The site is a patch of helix ends and loops on a Luciferase-like monooxygenase family protein from Actinomycetes. Small, greasy residues (alanine, valine, leucine, proline) form shallow ground between charged arginines and glutamates, and a polar loop runs along one side. A binder must cover the greasy ground closely and still give the charges suitable partners. Everything below, structures and outcomes alike, is a prediction model's reading of the interface, and nothing was measured at the bench.

Target sequence: MGESKLNRYGVWKGGPVTPEQARTIEDLGYGSVWVGGVFTADLAYVEPLLAVTENLTVASGIVNIWTSPVDEIAAAFHRIEAAYPGRFLLGVGAGHPEASAEYRKPYDALVEYLDGLDAAGVPKERRVLAALGPRC

The starting design is an antibody Fv, numbered sequentially along each chain, not by an antibody scheme.

Starting design, VH and VL: VH: EVQLVESGGGLVQPGGSLRLSCAASGYTVSNHATHWVRQAPGKGLEWVGYNNQSKGSSNYNEKFKGRFTISSDKSKNTAYLQMNSLRAEDTAVYYCSRGFGRALFEYWGQGTLVTVSS VL: DIQMTQSPSSLSASVGDRVTITCRASQAVYISLAWYQQKPGKAPKLLIYSASYLDTGVPSRFSGSGSGTDFTLTISSLQPEDFATYYCQEYQSLPYTFGQGTKVEIK

Here is the predicted structure of the unmutated complex.
Amino acid sequence: MGESKLNRYGVWKGGPVTPEQARTIEDLGYGSVWVGGVFTADLAYVEPLLAVTENLTVASGIVNIWTSPVDEIAAAFHRIEAAYPGRFLLGVGAGHPEASAEYRKPYDALVEYLDGLDAAGVPKERRVLAALGPRC
Amino acid sequence: EVQLVESGGGLVQPGGSLRLSCAASGYTVSNHATHWVRQAPGKGLEWVGYNNQSKGSSNYNEKFKGRFTISSDKSKNTAYLQMNSLRAEDTAVYYCSRGFGRALFEYWGQGTLVTVSS
Amino acid sequence: DIQMTQSPSSLSASVGDRVTITCRASQAVYISLAWYQQKPGKAPKLLIYSASYLDTGVPSRFSGSGSGTDFTLTISSLQPEDFATYYCQEYQSLPYTFGQGTKVEIK
Repeated sequence: MGESKLNRYGVWKGGPVTPEQARTIEDLGYGSVWVGGVFTADLAYVEPLLAVTENLTVASGIVNIWTSPVDEIAAAFHRIEAAYPGRFLLGVGAGHPEASAEYRKPYDALVEYLDGLDAAGVPKERRVLAALGPRC
Repeated sequence: EVQLVESGGGLVQPGGSLRLSCAASGYTVSNHATHWVRQAPGKGLEWVGYNNQSKGSSNYNEKFKGRFTISSDKSKNTAYLQMNSLRAEDTAVYYCSRGFGRALFEYWGQGTLVTVSS
Repeated sequence: DIQMTQSPSSLSASVGDRVTITCRASQAVYISLAWYQQKPGKAPKLLIYSASYLDTGVPSRFSGSGSGTDFTLTISSLQPEDFATYYCQEYQSLPYTFGQGTKVEIK
């Protein structure tokens, strides 16, 4: 009959997710897993999670625009998409170091980053933007 | 527990046809890709193809395209490999497997032998 | 189509030996590479996926390495139950292909 009601929900984890954990998350009926605390621009942690699951979506939660060159992230996105169409969401965001002037600067930086993703062919519907600050 | 059981192998003459069955338990066969992999006696493994009924997708090794078809029957939770125009070189043990991701084969049946001989 | 070439085709080794099997892809497969073990009369058993990740329950004496085109399966201390044929398999692109196999025999 129907899909699990949990498939509309995801799991967020603030650190590495193992392939066994990804399989367990899918077996419980969740539709996605959001992986935080990973700092490599090649996104190499993603494919092992997708390899052992059937339908689970893996998402970066998040790629830090200050530390992750846009061209490397775009290349990683396309690599993952070619192998696992539709199963990766690119979460991106910026830190929020200081007051109002920094808000403008991080917003402009994020816009430039997104423009870079546009130029590199990463579809807009495959991105998720993180909040830029505590009160955003 | 995921289990796969092949059946339907046997002796068939060249030019003949045979349908192999892959009875699945522990999951719904039509919601996953079912792959077939074969192994001629004393030889290596060769991917035949897959079908995923719920996604309406299939692909076959071009070596077998047009002669072999993979399908499933949801009511029996069983996948099938229909083989037509069989040749002596099709003699092999045929395995079914549930693919993860793309074609990562963790669950295998025990295999069923097909012998194509006069 | 991607061709997967294993070396050696066979080898003889003693219990306790370190065994290394290589697999070369004719095109880059990044890390979409698996290793299987097969004993006579049995279905293949998945050992390693994504080049270096052990499947559940696989002993830690097995390890995999490599990316792109050149991959290695290593058994750090061969055990009696490890005498089998080993296959690499790429799953980067259709059609999926296996190496020709490496038979590991007792010396």

In the starting model, CDR-H3 of VH lay over target Arg23, Ala51, Val52, Thr53 and Tyr84, with VH Glu106 in a salt bridge to Arg23. VH Lys55 reached Asn55 of the target. VL covered Pro19, Pro48 and Arg79, largely with tyrosines. This design was the first reference.

## Variant 1: VH Gly101→Lys

VH Gly101 sits in CDR-H3, where its backbone shared a hydrogen bond with the backbone of target Thr53. The replacement gave it a long, charged side chain.

This variant was expected to reduce affinity by a large margin, so the reference stayed. The model reached no trustworthy placement, leaving the new contacts unknown. A likely reason is that the loop had little room for a bulky side chain so close to the target.

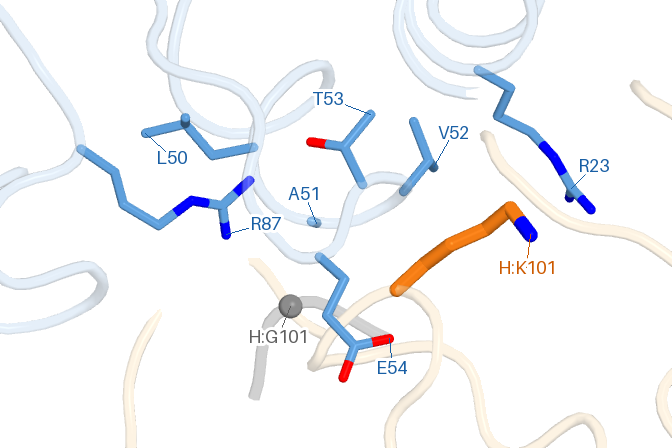
VH Gly101→Lys (old side chain gray, new one orange) beside target residues Ala51, Val52, Thr53 and Glu54 (blue). In every panel, a dashed line is a polar contact in that particular model; the text goes by what most predictions agree on, which may be fewer bonds.

## Variant 2: VH Gly101→Asn

The same glycine, paired with Thr53 through its backbone, was replaced by a shorter, uncharged, polar residue.

A large reduction in affinity was predicted here too, and the reference was kept. Again no reliable pose emerged. Because asparagine is neutral, charge alone probably doesn't account for the losses at this position.

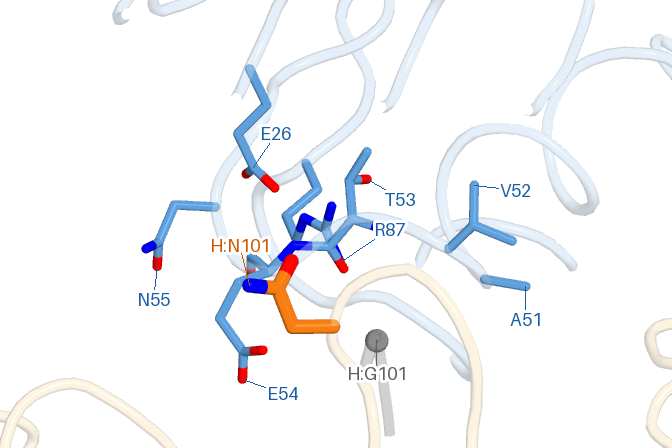
VH Gly101→Asn, laid onto the earlier design's pose, with target residues Val52, Thr53, Glu54 and Asn55.

## Variant 3: VL Ser50→Phe + Tyr53→Trp

Both positions lie in CDR-L2. Ser50 rested on target Pro48, and Tyr53 covered Pro19 and Pro48. The two replacements put larger aromatic rings over the prolines.

Affinity was expected to be strongly reduced, and the reference did not change. The model could not place the pair with confidence. Added bulk may have crowded a surface that was already covered, but the two edits can't be separated.

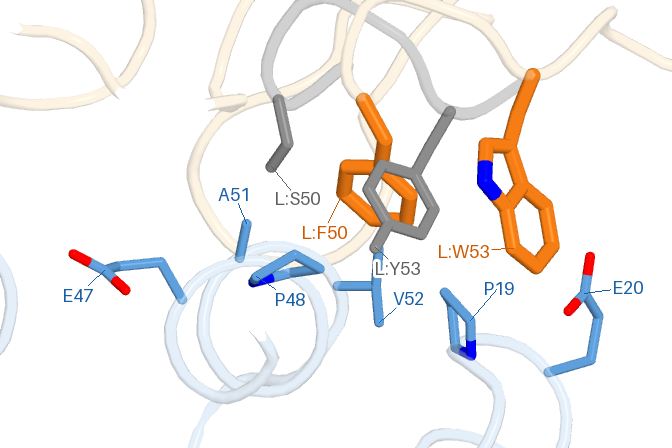
VL Ser50→Phe and Tyr53→Trp near target residues Pro19, Glu20, Pro48 and Val52.

## Variant 4: VH Phe100→Ala + Gly101→Arg

VH Phe100, in CDR-H3, lay against target Arg23, Val52 and Thr53. Gly101 next to it held the backbone pairing with Thr53. One replacement removed an aromatic ring, and the other added a long, charged chain.

The model expected this pair to reduce affinity greatly, so the starting design remained the reference. No dependable contacts could be read. Lost greasy surface and added bulk are both plausible causes, and the variant doesn't say which mattered more.

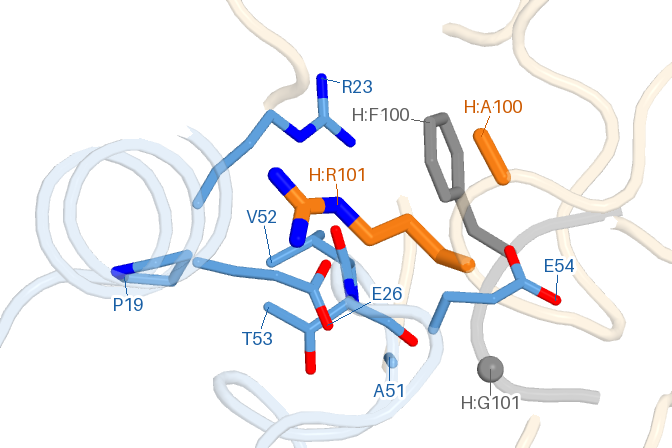
VH Phe100→Ala and Gly101→Arg, laid onto the earlier design's pose, with target residues Arg23, Val52, Thr53 and Glu54.

## Variant 5: VH Arg102→Pro + VL Gln92→Arg

VH Arg102, in CDR-H3, lay against target Tyr84. VL Gln92, in CDR-L3, only grazed Ala83. The first replacement removed a positive charge, and the second added one on the other chain.

Together they were expected to enhance affinity, and this variant became the reference. Pro102 still rested on Tyr84, while Arg92 lightly touched Arg79, Ala82 and Ala83. Proline's rigid, greasy ring may suit the tyrosine, but credit can't be divided between the chains.

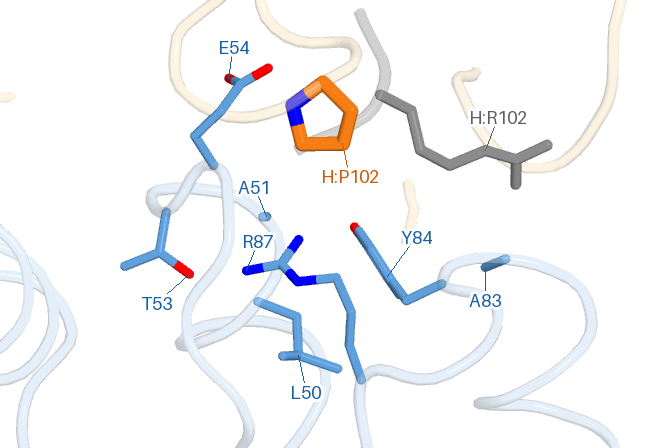
VH Arg102→Pro near target residues Ala51, Thr53, Ala83 and Tyr84.

## Variant 6: VH Ala33→Val

VH Ala33 belongs to CDR-H1 and made only slight contact with target Glu54. Valine is greasy too, but bulkier.

The prediction was a large reduction in affinity, and the reference stood. The model gave no reliable placement for Val33. Such a light contact doesn't explain so large an effect, though the extra bulk may have disturbed the surrounding loops.

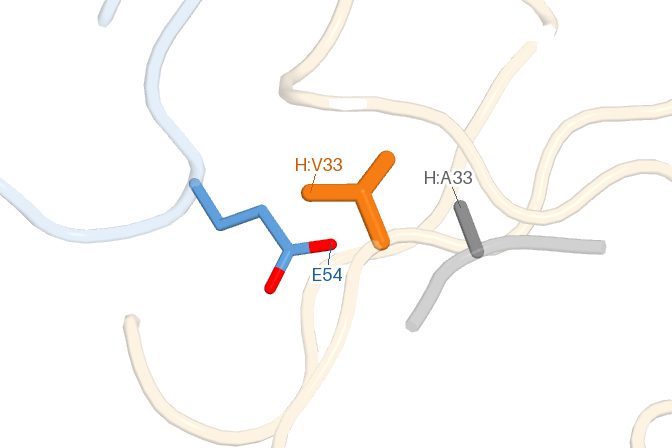
VH Ala33→Val beside target residue Glu54.

## Variant 7: VH Lys55→Asn + Gly101→Ser + Leu104→Val + VL Tyr30→Trp

In the reference, VH Lys55 (CDR-H2) hydrogen-bonded to Asn55 and to the backbone of Glu54 on the target. Gly101 now lightly touched the stretch from Ala51 to Glu54, and Leu104 (CDR-H3) covered Ala51. VL Tyr30 (CDR-L1) lay against Glu47 and Arg79.

Affinity was expected to fall sharply with these four replacements, which were not carried forward. The pose was too uncertain to show what replaced the old contacts. The shorter asparagine may have lost Lys55's reach, but this variant alone can't assign blame.

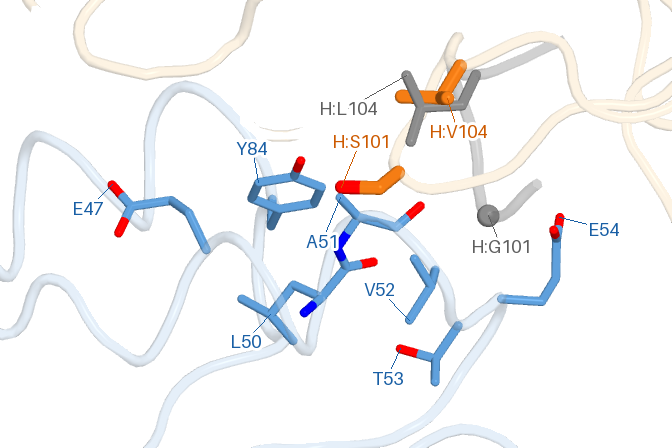
VH Gly101→Ser and Leu104→Val, laid onto the earlier design's pose, with target residues Ala51, Val52, Thr53 and Tyr84.

## Variant 8: VH Pro102→Val + VL Tyr30→Met + Ile31→Leu + Tyr53→Gln

VH Pro102 rested on target Tyr84. On VL, Tyr30 covered Glu47 and Arg79, Ile31 (CDR-L1) met Pro48, and Tyr53 spanned Pro19 and Pro48.

This combination was predicted to reduce affinity by a wide margin, and the reference was retained. The binder shifted on the target. Val102 gained backbone hydrogen bonds with Ala51 and Thr53, but Met30 and Leu31 had no steady target contact and Gln53 only grazed Glu20. The likeliest reason is the lost VL surface, which the new VH bonds did not offset.

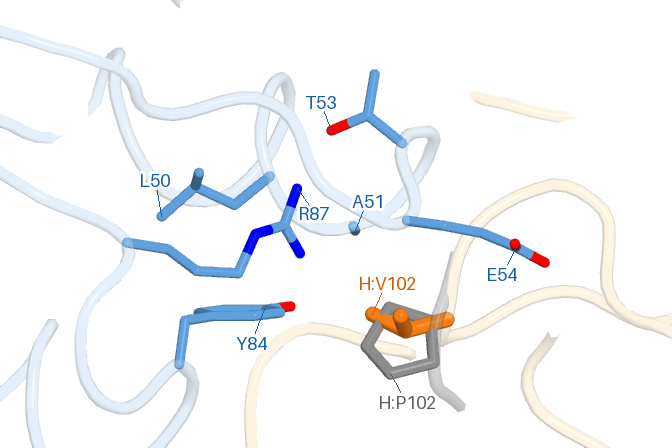
VH Pro102→Val near target residues Ala51, Thr53, Glu54 and Tyr84.

## Variant 9: VH Leu104→Ala + VL Tyr30→Pro

VH Leu104 covered target Ala51, and VL Tyr30 lay on Glu47 and Arg79. Both replacements were smaller.

The expected result was much reduced affinity, leaving the reference in place. No firm pose was available. Both changes removed side-chain surface from the contact area, which may explain the loss, though their shares are unknown.

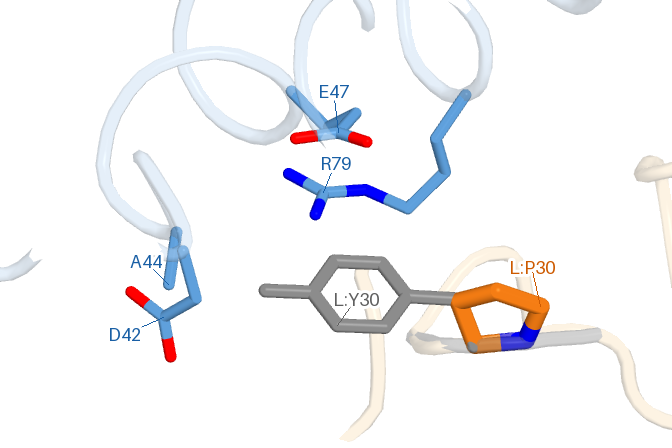
VL Tyr30→Pro, laid onto the earlier design's pose, with target residues Ala44, Glu47 and Arg79.

## Variant 10: VL Tyr30→Lys + Arg92→Trp

VL Tyr30 still covered target Glu47 and Arg79, and Arg92 still grazed Arg79, Ala82 and Ala83. The pair moved the positive charge from CDR-L3 to CDR-L1 and put an aromatic ring in CDR-L3.

The pair was expected to reduce affinity, though less severely than the failures before it, and the reference was kept. Trp92 now lay against Glu47, while Lys30 only brushed Ala44. VL Tyr53 also lost its contact with Pro48. Lysine, lacking an aromatic face and sharing Arg79's charge, was probably a poor stand-in for Tyr30.

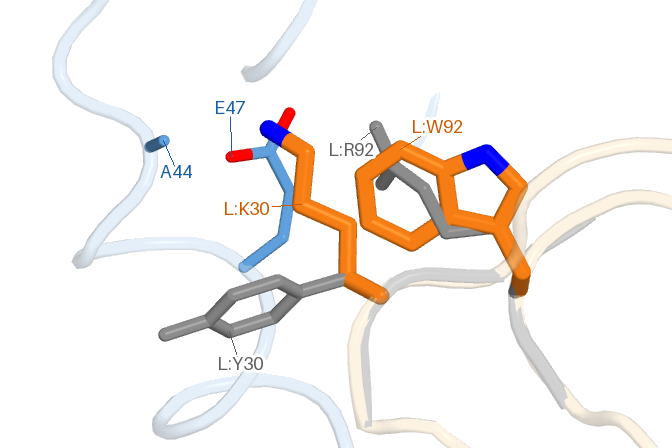
VL Tyr30→Lys and Arg92→Trp near target residues Ala44 and Glu47, with the old binder laid onto the new pose.

## Variant 11: VH Gly101→Leu + Pro102→His + VL Tyr30→Arg + Arg92→Lys

VH Gly101 lightly touched the target from Ala51 to Glu54, and Pro102 rested on Tyr84. VL Tyr30 and Arg92 both sat near Arg79.

A steep reduction in affinity was predicted, and none of the four edits was kept. The contacts could not be resolved. Leucine adds bulk without charge or polarity, so size may again have been the difficulty at position 101, although three other edits came with it.

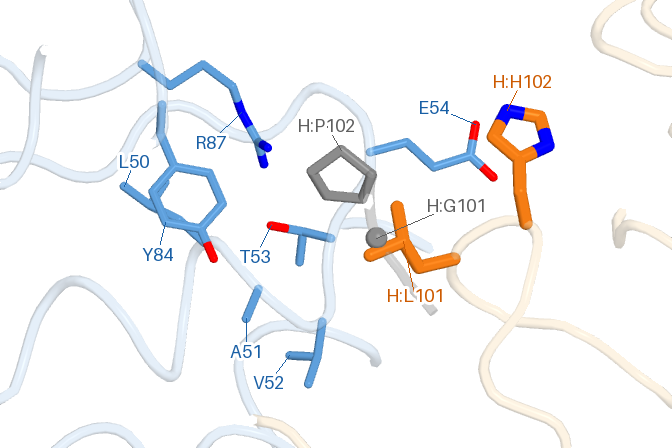
VH Gly101→Leu and Pro102→His near target residues Ala51, Thr53, Glu54 and Tyr84.

## Variant 12: VH Phe100→Met

VH Phe100 lay against target Arg23 and Val52. This single replacement exchanged an aromatic ring for a flexible, greasy chain.

It was expected to enhance affinity and became the reference. Met100 covered the same two residues, so the contacts don't explain the gain. Methionine's flexibility may have allowed a better fit.

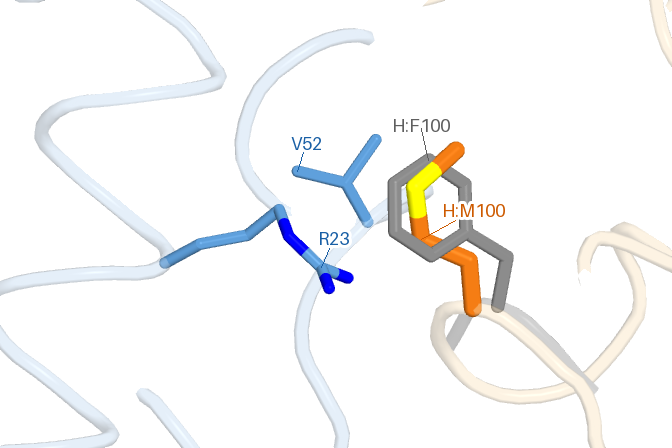
VH Phe100→Met against target residues Arg23 and Val52.

## Variant 13: VH Gly101→Ser

Gly101 still made light contact with target Ala51, Val52, Thr53 and Glu54. Serine, tested here on its own, is among the smallest possible replacements.

Even so, affinity was expected to be greatly reduced, and the reference remained. No confident placement was found. The position seems to need glycine itself, perhaps because any side chain is too much there.

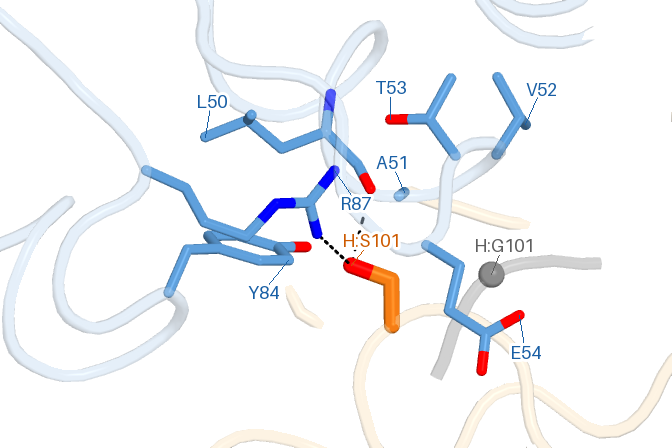
VH Gly101→Ser near target residues Ala51, Val52, Thr53 and Glu54.

## Variant 14: VL Tyr49→His + Tyr96→Trp

VL Tyr49, a framework residue beside CDR-L2, lay against target Pro19 and Val52. Tyr96, in CDR-L3, had no steady contact with the target.

The two replacements were expected to enhance affinity and were carried into the reference. His49 kept both of its neighbors, and Trp96 still made no steady target contact. Elsewhere, the backbone of VH Gly101 gained a hydrogen bond to Glu54, and VL Tyr30 gained one to Arg79. These bonds may account for the gain, but neither edit can be credited alone.

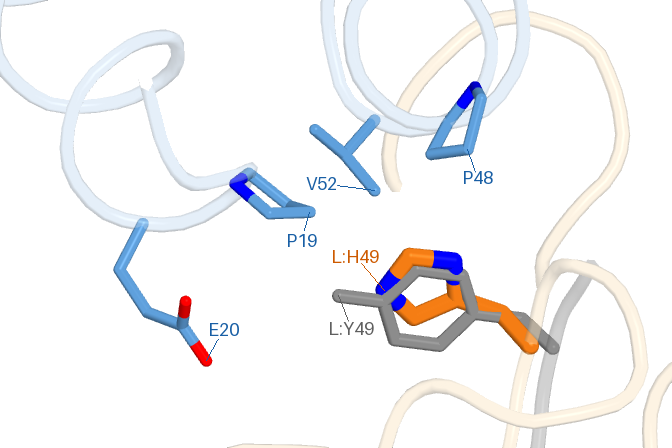
VL Tyr49→His near target residues Pro19, Glu20, Pro48 and Val52.

## Variant 15: VH Gly99→Ser + VL Tyr30→Phe + Asp55→Gln + Ser93→Thr

VH Gly99 (CDR-H3) grazed target Glu54. VL Tyr30 covered Glu47 and Arg79, and hydrogen-bonded to Arg79. VL Asp55 (CDR-L2) and Ser93 (CDR-L3) had no steady target contact.

Improved affinity was predicted, and all four replacements were carried forward. Phe30 gave up the hydrogen bond but covered Ala44 as well as Glu47 and Arg79. Gln55 grazed Arg23, Ser99 still grazed Glu54, and Thr93 remained without steady contact. A salt bridge from VH Lys55 to Glu54 was lost. Phe30's wider greasy contact may have helped, but the gain belongs to the set.

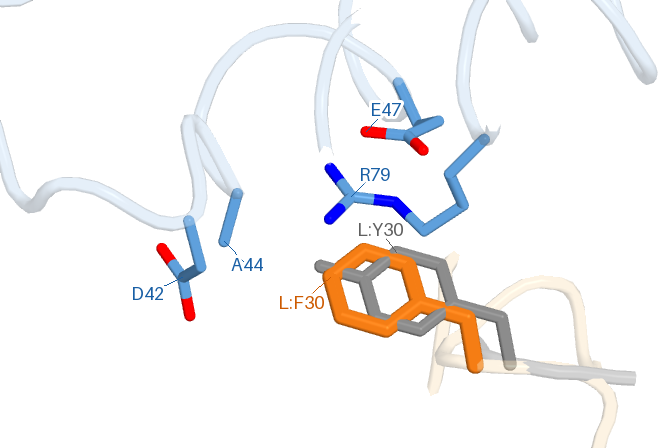
VL Tyr30→Phe near target residues Ala44, Glu47 and Arg79.

## The best design

Variant 15 was the best design overall, with a large predicted gain in affinity over the start and a confidently modelled interface.

Final design, VH and VL: VH: EVQLVESGGGLVQPGGSLRLSCAASGYTVSNHATHWVRQAPGKGLEWVGYNNQSKGSSNYNEKFKGRFTISSDKSKNTAYLQMNSLRAEDTAVYYCSRSMGPALFEYWGQGTLVTVSS VL: DIQMTQSPSSLSASVGDRVTITCRASQAVFISLAWYQQKPGKAPKLLIHSASYLQTGVPSRFSGSGSGTDFTLTISSLQPEDFATYYCQEYRTLPWTFGQGTKVEIK

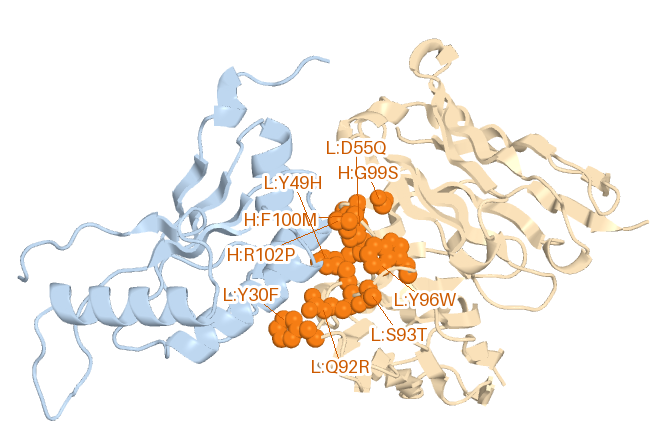
The whole final complex, with the target pale blue, the binder pale orange and the side chains changed from the start shown as orange spheres.

## What this target wants from a binder

The predictions favor a close-fitting CDR-H3. VH position 101 gave the clearest lesson: it should stay glycine, since lysine, asparagine and serine each failed alone, and arginine and leucine failed in combinations. At position 100, a flexible, greasy methionine was favored over phenylalanine against Arg23 and Val52. Pro102 suited Tyr84 in the best design, and Leu104 covered Ala51, but the evidence at both positions comes from combined edits. VH Ala33 should stay small.

Polar partners matter at the edges. VH Lys55 hydrogen-bonded to Asn55 and to the backbone of Glu54, and VH Glu106 paired with Arg23. Glu106 was never varied, so its importance is inferred from charge. VH Arg98 sat near Arg23 with the same charge, a possible weak point that was not tested.

On VL, position 30 appears to want an aromatic residue beside Glu47 and Arg79: tyrosine and phenylalanine served, while methionine, proline, lysine and arginine appeared only in losing combinations. Tryptophan also lost, but alongside the harmful Gly101→Ser. Ile31, Ser50 and Tyr53 covered the prolines, and larger rings at 50 and 53 together were disfavored. His49 and Arg92 were part of favored sets, and in the final model Arg92 hydrogen-bonded to the backbone of Arg79.

Overall, the predictions favor snug, greasy contact with a few well-placed polar groups, and warn against adding bulk where CDR-H3 passes closest to the target.